# Mutating a minibinder against a bacterial immunoglobulin-like domain

The target is a bacterial spore germination immunoglobulin-like domain-containing protein from Alphaproteobacteria.

Target sequence: MRQHLALGAVMLGLAACGQPATSSAPSDASAPPAEAPSPAVTFPTGVSVTSPAAGATTASPLTVTGVAPNDWYFEAVFDAVLLDAQGNLLTQAPAQAQTDWTQPGPVPFKAVLSYAVDATQTGTVVLTEDQTAKGEDGDDAPVREVRIPVVLRAH

Starting binder sequence: QASRRYPMKKKFTAEEEELIDIAYDYMQYKFQYYYSNGQTLEDYAEVKKAKKELWELIKKLDKQ

Predicted complex (target, then binder):
Amino acid sequence: MRQHLALGAVMLGLAACGQPATSSAPSDASAPPAEAPSPAVTFPTGVSVTSPAAGATTASPLTVTGVAPNDWYFEAVFDAVLLDAQGNLLTQAPAQAQTDWTQPGPVPFKAVLSYAVDATQTGTVVLTEDQTAKGEDGDDAPVREVRIPVVLRAH
Amino acid sequence: QASRRYPMKKKFTAEEEELIDIAYDYMQYKFQYYYSNGQTLEDYAEVKKAKKELWELIKKLDKQ
Repeated sequence: MRQHLALGAVMLGLAACGQPATSSAPSDASAPPAEAPSPAVTFPTGVSVTSPAAGATTASPLTVTGVAPNDWYFEAVFDAVLLDAQGNLLTQAPAQAQTDWTQPGPVPFKAVLSYAVDATQTGTVVLTEDQTAKGEDGDDAPVREVRIPVVLRAH
Repeated sequence: QASRRYPMKKKFTAEEEELIDIAYDYMQYKFQYYYSNGQTLEDYAEVKKAKKELWELIKKLDKQ
């Protein structure tokens, strides 16, 4: 019985997070455009992301896994970045090759993005091919990247 | 100081000294990031900056 009342008090504390914010802008910000048609992520040739799924609710640390072509890597890494709802940089980390990146074919990667946000909001994982060894003369192709929309759980 | 250093007779050029310094910085930042328990945004940003500086110098020297 007393544990029931204590849980009720805790739930009332949790209700404060849900009740007064009925028309508060934060709930609109936490319901991003991604609630419309599931965002269709366009993957560059040879790129896929196993986790997170587009639109997934995530917690920190956010582990990003997938595969990319060997020419995305330089010194076994390429760039992983996490953006907040306003497009500001929250964090970045190397996406590290899990196998020999010097061989042709899909090379699995793993990145760990540690973040903190004050309120649950949309975010974007941006994976970008390494540009370190790109020559100035012969490479006017667009930089290859993929953007994975996520929901960042507040911590 | 019981350091037994290689007795360097040659003076490196300014560019050779810069390359040595930048390469050590890059190696040090990589070591700090991969062996740091925190693996922070700031530590990775330093790795990326040092990598860029090193390879910009390498490309510059390759054109000579």

All structures and outcomes here are computed predictions rather than measurements, and real binding may differ.

## 1. L54Y

From what the model says, L54Y likely enhances binding over the starting design. Position 54, in the binder's second helix, has no consistent contact with the target as either leucine or tyrosine. Elsewhere, binder Lys51 and Lys59 stop resting against target Thr132 and Ala133, respectively. The contacts do not explain the gain. This variant becomes the template, the design on which further mutations are made.

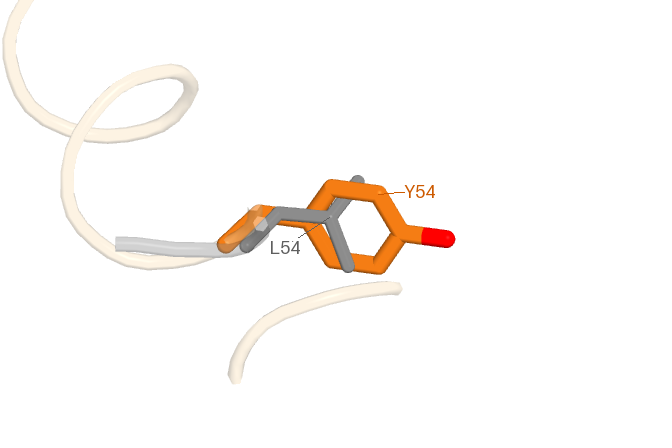
Close-up of L54Y, with the old side chain gray and the new one orange; target residues, blue when shown, are too distant to be drawn. In every panel, a dashed line is a polar contact in that particular model; some don't hold up in repeat predictions, and the text doesn't count them.

## 2. Y24R

With Y24R on the binder, predicted affinity increases relative to the template. Tyr24, in the first helix, has no lasting target contact, and arginine only grazes target Glu75, but the binder changes its pose. Binder Arg5 now lies against target Asp71 and Trp101 and hydrogen-bonds to the backbone of target Tyr73. Binder Tyr26 lets go of target Glu75, and binder Tyr33 leaves target Pro94. The benefit may come from this rearrangement more than from Arg24's own contact. Y24R is carried forward.

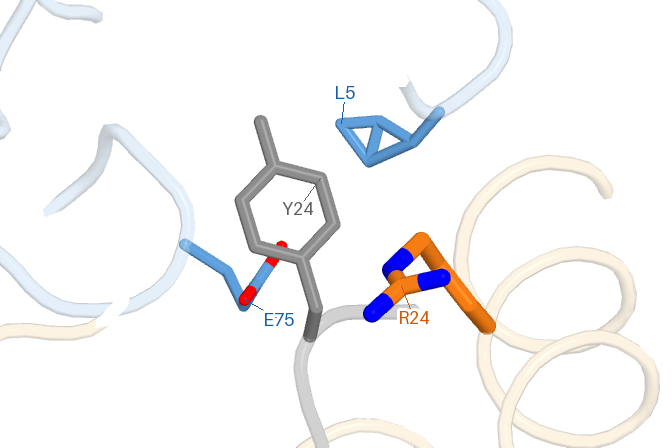
Y24R with target Leu5 and Glu75, the old binder overlaid on the new pose.

## 3. D21P

In this model, D21P appears to leave the binder far worse at binding the target. Neither residue at this first-helix position engages the target. However, binder Arg5 loses its contacts with target Asp71 and Tyr73, and binder Tyr54 loses a hydrogen bond to target Glu75 that it makes in the template. Proline lacks the backbone amide hydrogen that a helix relies on, so it may distort the scaffold. Asp21 stays.

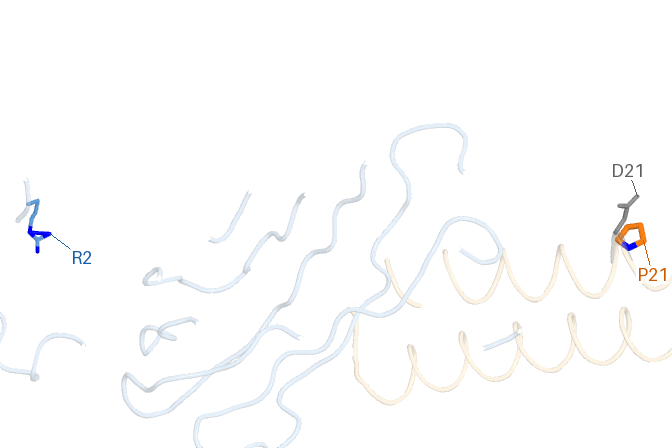
D21P, shown with target Arg2.

## 4. D21N

Versus the template, the D21N variant is predicted to be about as good a binder. Asparagine removes the charge, keeps a similar shape and likewise makes no persistent target contact. This suggests that proline's penalty comes from its effect on the backbone, since the charge seems dispensable. The template is unchanged.

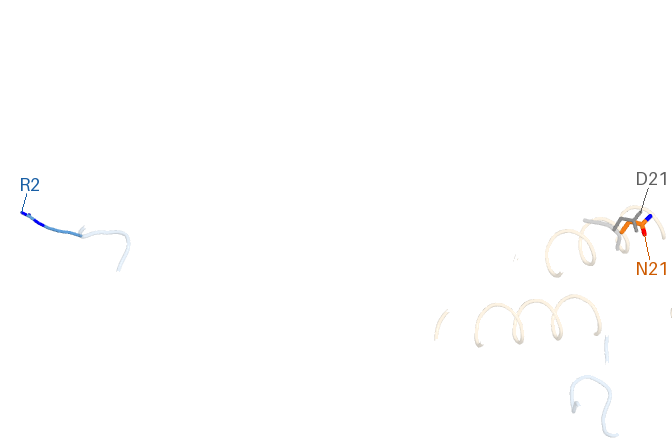
D21N, shown with target Arg2.

## 5. Y34M

Once Y34M is introduced, the binder is expected to bind the target more loosely. Tyr34, in the first helix, sits against target Pro94, and methionine does too. Aromatic rings stack well on proline, so a flexible chain may be a poorer partner. Binder Arg5 gains contact with target Thr102, and binder Gln39 hydrogen-bonds to the backbone of target Val112, but these additions apparently do not compensate. Tyr34 is retained.

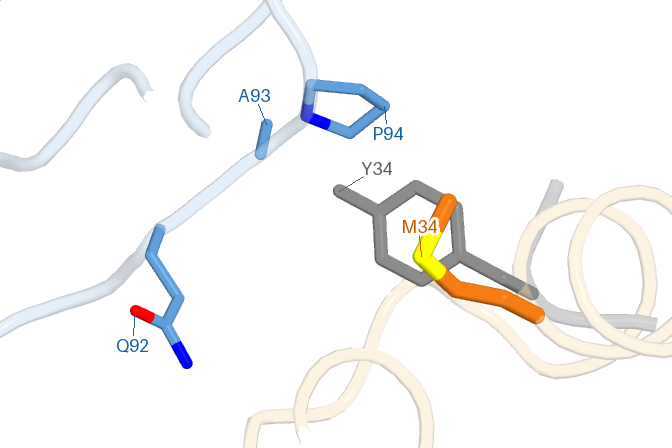
Y34M with target Gln92, Ala93 and Pro94.

## 6. Y35F

According to the model, Y35F likely strengthens binding. Tyr35, in the first helix, touches target Pro94 and hydrogen-bonds to target Gln96. Phenylalanine gives up that bond and lays its ring against both residues, while binder Tyr54 loses its hydrogen bond to target Glu75. A hydroxyl must shed water to enter an interface, and here plain ring packing may be the better bargain. Y35F joins the template.

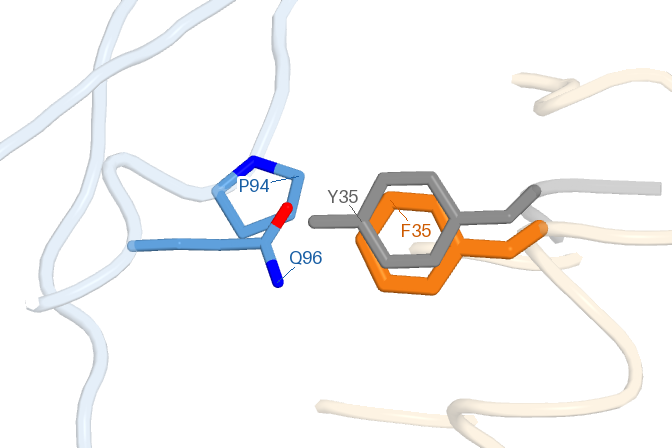
Y35F with target Pro94 and Gln96.

## 7. W55H

With W55H, computed affinity falls below that of the template. Trp55, in the second helix, spans target Phe74, Thr132, Ala133 and Glu136. Histidine reaches the same residues and adds a hydrogen bond to Glu136, and binder Tyr54 regains its bond to target Glu75. However, binder Glu56 comes close to the similarly charged target Glu136, and binder Arg5 leaves target Asp71. The smaller ring probably covers this patch less fully, and repulsion may add to the cost. Trp55 stays.

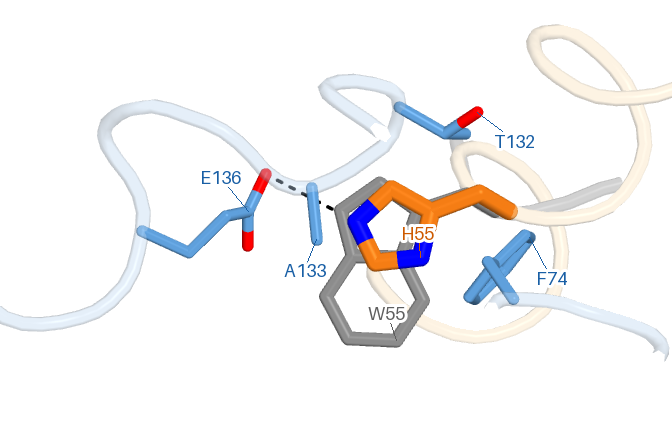
W55H with target Phe74, Thr132, Ala133 and Glu136.

## 8. K52R

In the model, K52R seems to leave the binder no better or worse at binding. Lys52, in the second helix, donates a hydrogen bond to the backbone of target Thr132, whereas arginine just brushes that residue. Both carry a positive charge, and the bond itself seems to contribute little. The template keeps lysine.

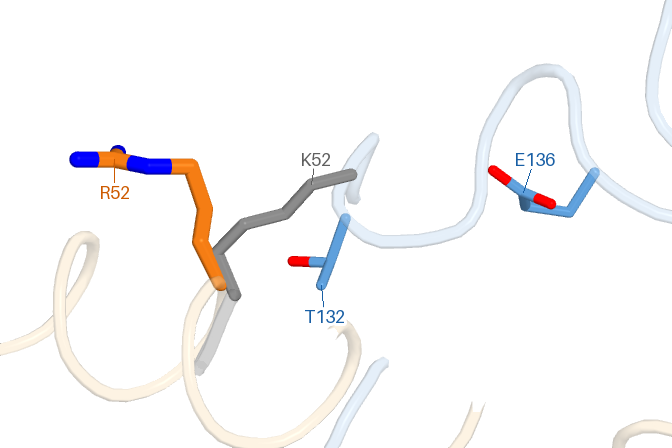
K52R with target Thr132 and Glu136.

## 9. W55L

Compared with the template, W55L is predicted to be much the weaker binder. The model cannot place this variant on the target reliably, so leucine's contacts cannot be interpreted. Together with the histidine result, this suggests that the patch around target Phe74 and Thr132 favors a broad aromatic surface, which histidine partly supplies and leucine lacks. Trp55 is kept.

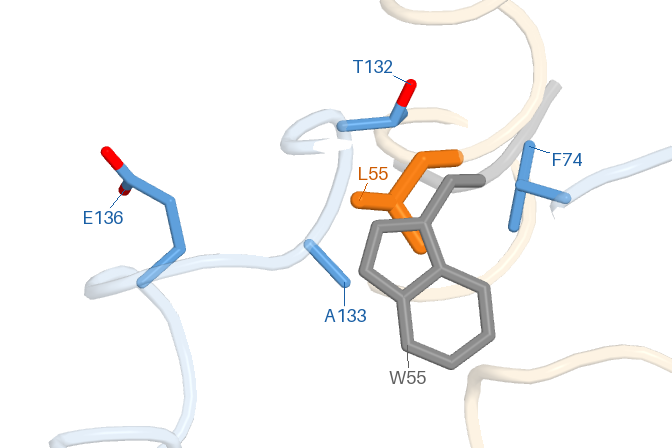
W55L with target Phe74, Thr132, Ala133 and Glu136.

## 10. Y6D

Once Y6D is in place, the binder is expected to hold the target far more loosely. Tyr6, in the binder's N-terminal loop, leans on target Phe74, while aspartate finds no stable partner. The pose moves, separating binder Arg5, Lys52 and Tyr54 from target Asp71, Thr132 and Glu75, respectively, although binder Arg4 picks up target Trp101. The tyrosine ring probably anchors the loop, and a negative charge may be unwelcome near this acidic surface. The mutation is dropped.

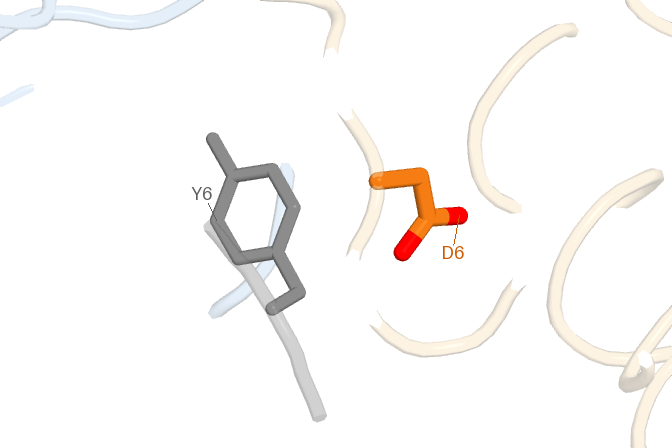
Y6D, with the old binder overlaid on the new pose and no target residue near enough to draw.

## 11. Y54L

From what the model says, Y54L likely diminishes binding sharply. In the template, Tyr54 now nestles against target Phe74 and Glu75, and the original leucine holds neither. The binder repositions: its Tyr26 and Lys30 engage target Glu75 as in the starting design, while its Arg5, Met27 and Phe31 lose target Asp71, Glu75 and Val77, respectively. Tyr54 appears to support the newer pose, and it stays.

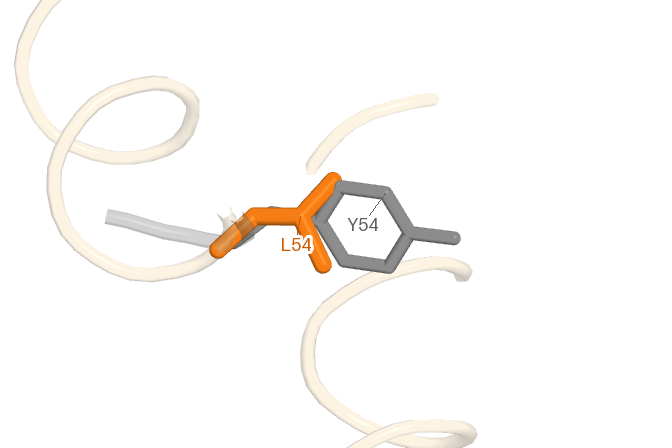
Y54L, with the old binder superimposed on the new pose and no target residue in drawing range.

## 12. Y54H

With Y54H on the binder, modelled affinity decreases relative to the template. Like tyrosine, histidine contacts target Phe74 and Glu75. It also hydrogen-bonds to Glu75, and binder Arg24 settles against that same residue. A polar ring seems enough to preserve the pose, but the smaller one may fill the site less well despite the added bond. The template keeps Tyr54.

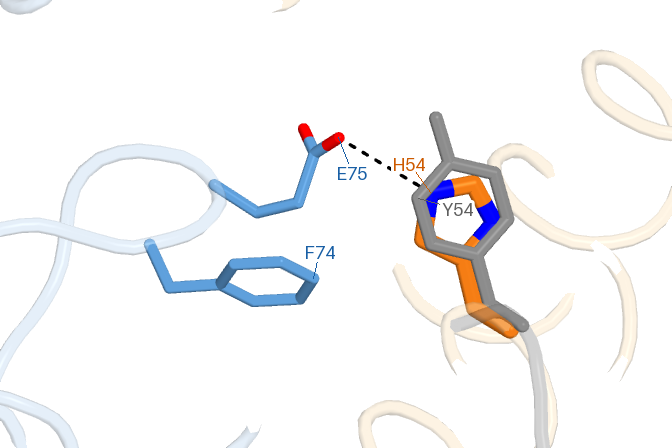
Y54H with target Phe74 and Glu75.

## 13. Y54F

In this model, Y54F appears to make the binder much worse at binding. Removing only the hydroxyl costs the contacts with target Phe74 and Glu75, and the pose changes much as it does with leucine. Binder Tyr26, Lys30 and Tyr33 return to their starting partners, while binder Arg5, Met27 and Phe31 lose packing contacts.

Across the residues tried, position 54 seems to need a ring bearing a polar group. A bond to target Glu75 cannot be the whole explanation, since the template does not consistently show one. Tyr54 remains.

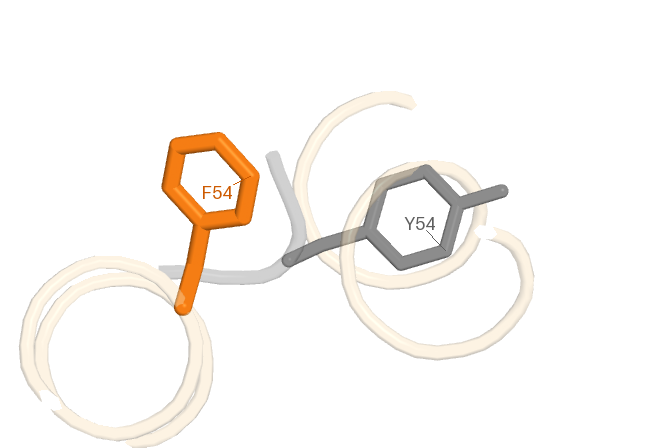
Y54F, with the old binder laid over the new pose and no target residue close enough to show.

## 14. S3F

Versus the template, S3F is predicted to bind about equally well. Ser3, in the binder's N-terminal loop, touches target Thr102, whereas phenylalanine makes no sustained contact. The serine contact appears to be worth little, and a larger side chain without a partner adds no evident benefit. Ser3 stays.

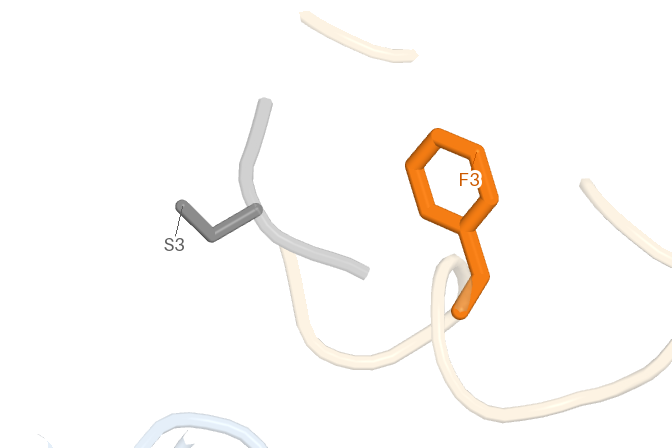
S3F, with the old binder overlaid on the new pose and no target residue near enough to draw.

## 15. F35V

Once F35V is made, the binder is expected to grip the target less tightly. Phe35 covers target Pro94 and Gln96, and valine loses both contacts. Hydrophobicity alone therefore seems insufficient: the short, branched side chain probably lacks the reach of phenylalanine or tyrosine, and it is also less suited to a helix. Phe35 is retained.

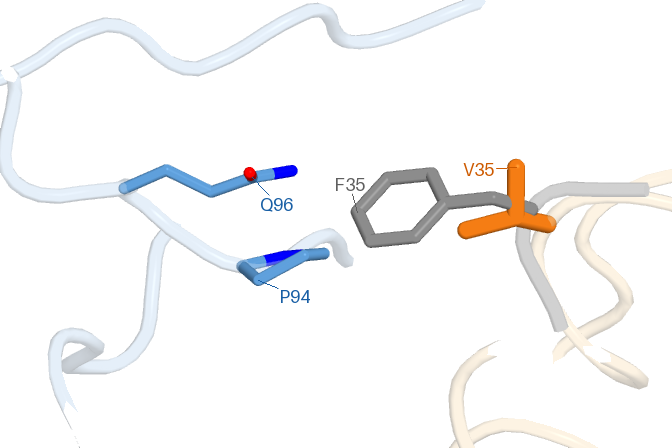
F35V with target Pro94 and Gln96.

## 16. S3Y

Judging by the model, S3Y likely has little effect on binding. Like phenylalanine, tyrosine gives up serine's contact with target Thr102 and finds no replacement. Binder Ala2 meets target Trp101, and binder Tyr54 hydrogen-bonds to target Glu75, with no clear net benefit. Position 3 again looks tolerant, and the template is unchanged.

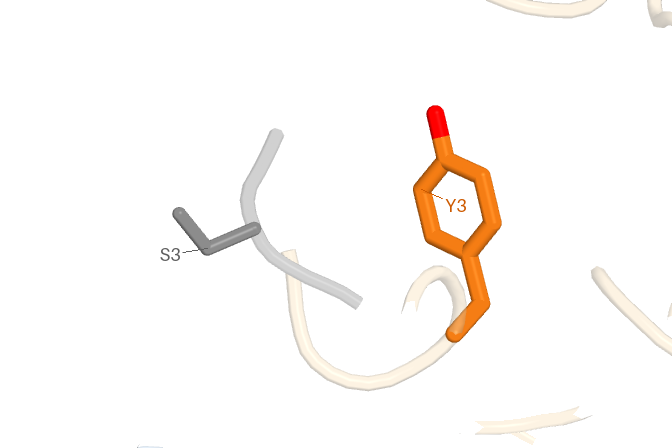
S3Y, with the old binder superimposed on the new pose and no target residue in drawing range.

## 17. V47F

With V47F on the binder, predicted affinity rises above that of the template. Val47, in the second helix, has no regular target contact, but phenylalanine reaches target Val77. Binder Arg24 also forms a salt bridge with target Glu75, and binder Tyr34 hydrogen-bonds to the backbone of target Gln92. Binder Lys48 trades its hydrogen bond to Gln92 for a salt bridge with target Asp79. The larger ring plausibly fills a hydrophobic gap and helps these polar pairs settle. V47F is carried forward.

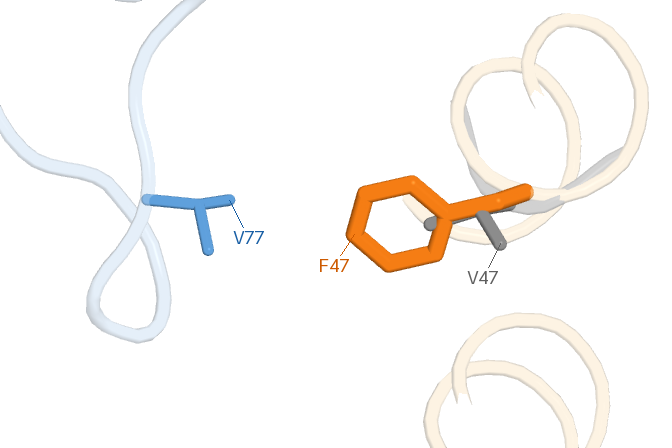
V47F with target Val77.

## The resulting design

The best design is Y24R/Y35F/V47F/L54Y. It is predicted to bind far better than the starting binder, and its interface is modelled with confidence.

Final binder sequence: QASRRYPMKKKFTAEEEELIDIARDYMQYKFQYYFSNGQTLEDYAEFKKAKKEYWELIKKLDKQ

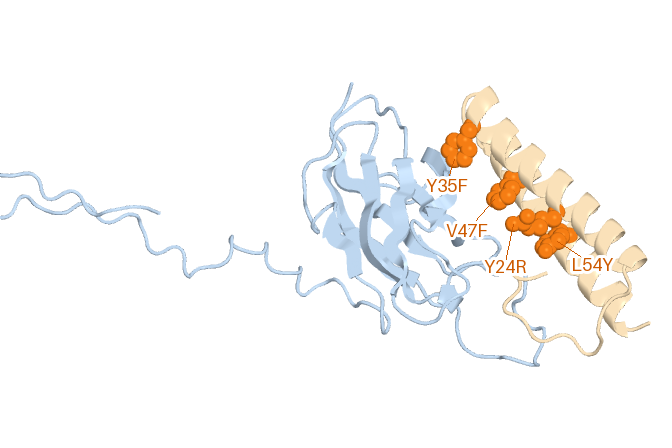
The whole final complex, with the target pale blue, the binder pale orange and the side chains that differ from the start as orange spheres.

## What this target wants from a binder

The predictions favor aromatic side chains across the interface. Around target Phe74, they prefer Tyr6 in the binder's loop, the broad ring of Trp55 and the hydroxyl-bearing ring of Tyr54. Over target Val77, Pro94 and Gln96, they prefer binder Tyr34, Phe35 and Phe47. Binder Phe31, Leu41 and Tyr44 also cover the target's strands, although no variant tests them.

Positive charges complement the target's acidic residues in the final model. Binder Arg24, Lys48, Lys51 and Lys59 pair with target Glu75, Asp79, Asp130 and Glu136, respectively, and binder Arg5 lies against target Asp71 and Trp101. Of these, only Arg24 is supported by a mutation of its own.

The predictions argue against proline at binder position 21, aspartate at 6, smaller side chains at 34, 54 or 55, and valine at 35. Binder positions 3 and 52 tolerate the changes tried but gain nothing from them. An extra hydrogen bond is no guarantee of tighter predicted binding, especially when it comes with a smaller ring.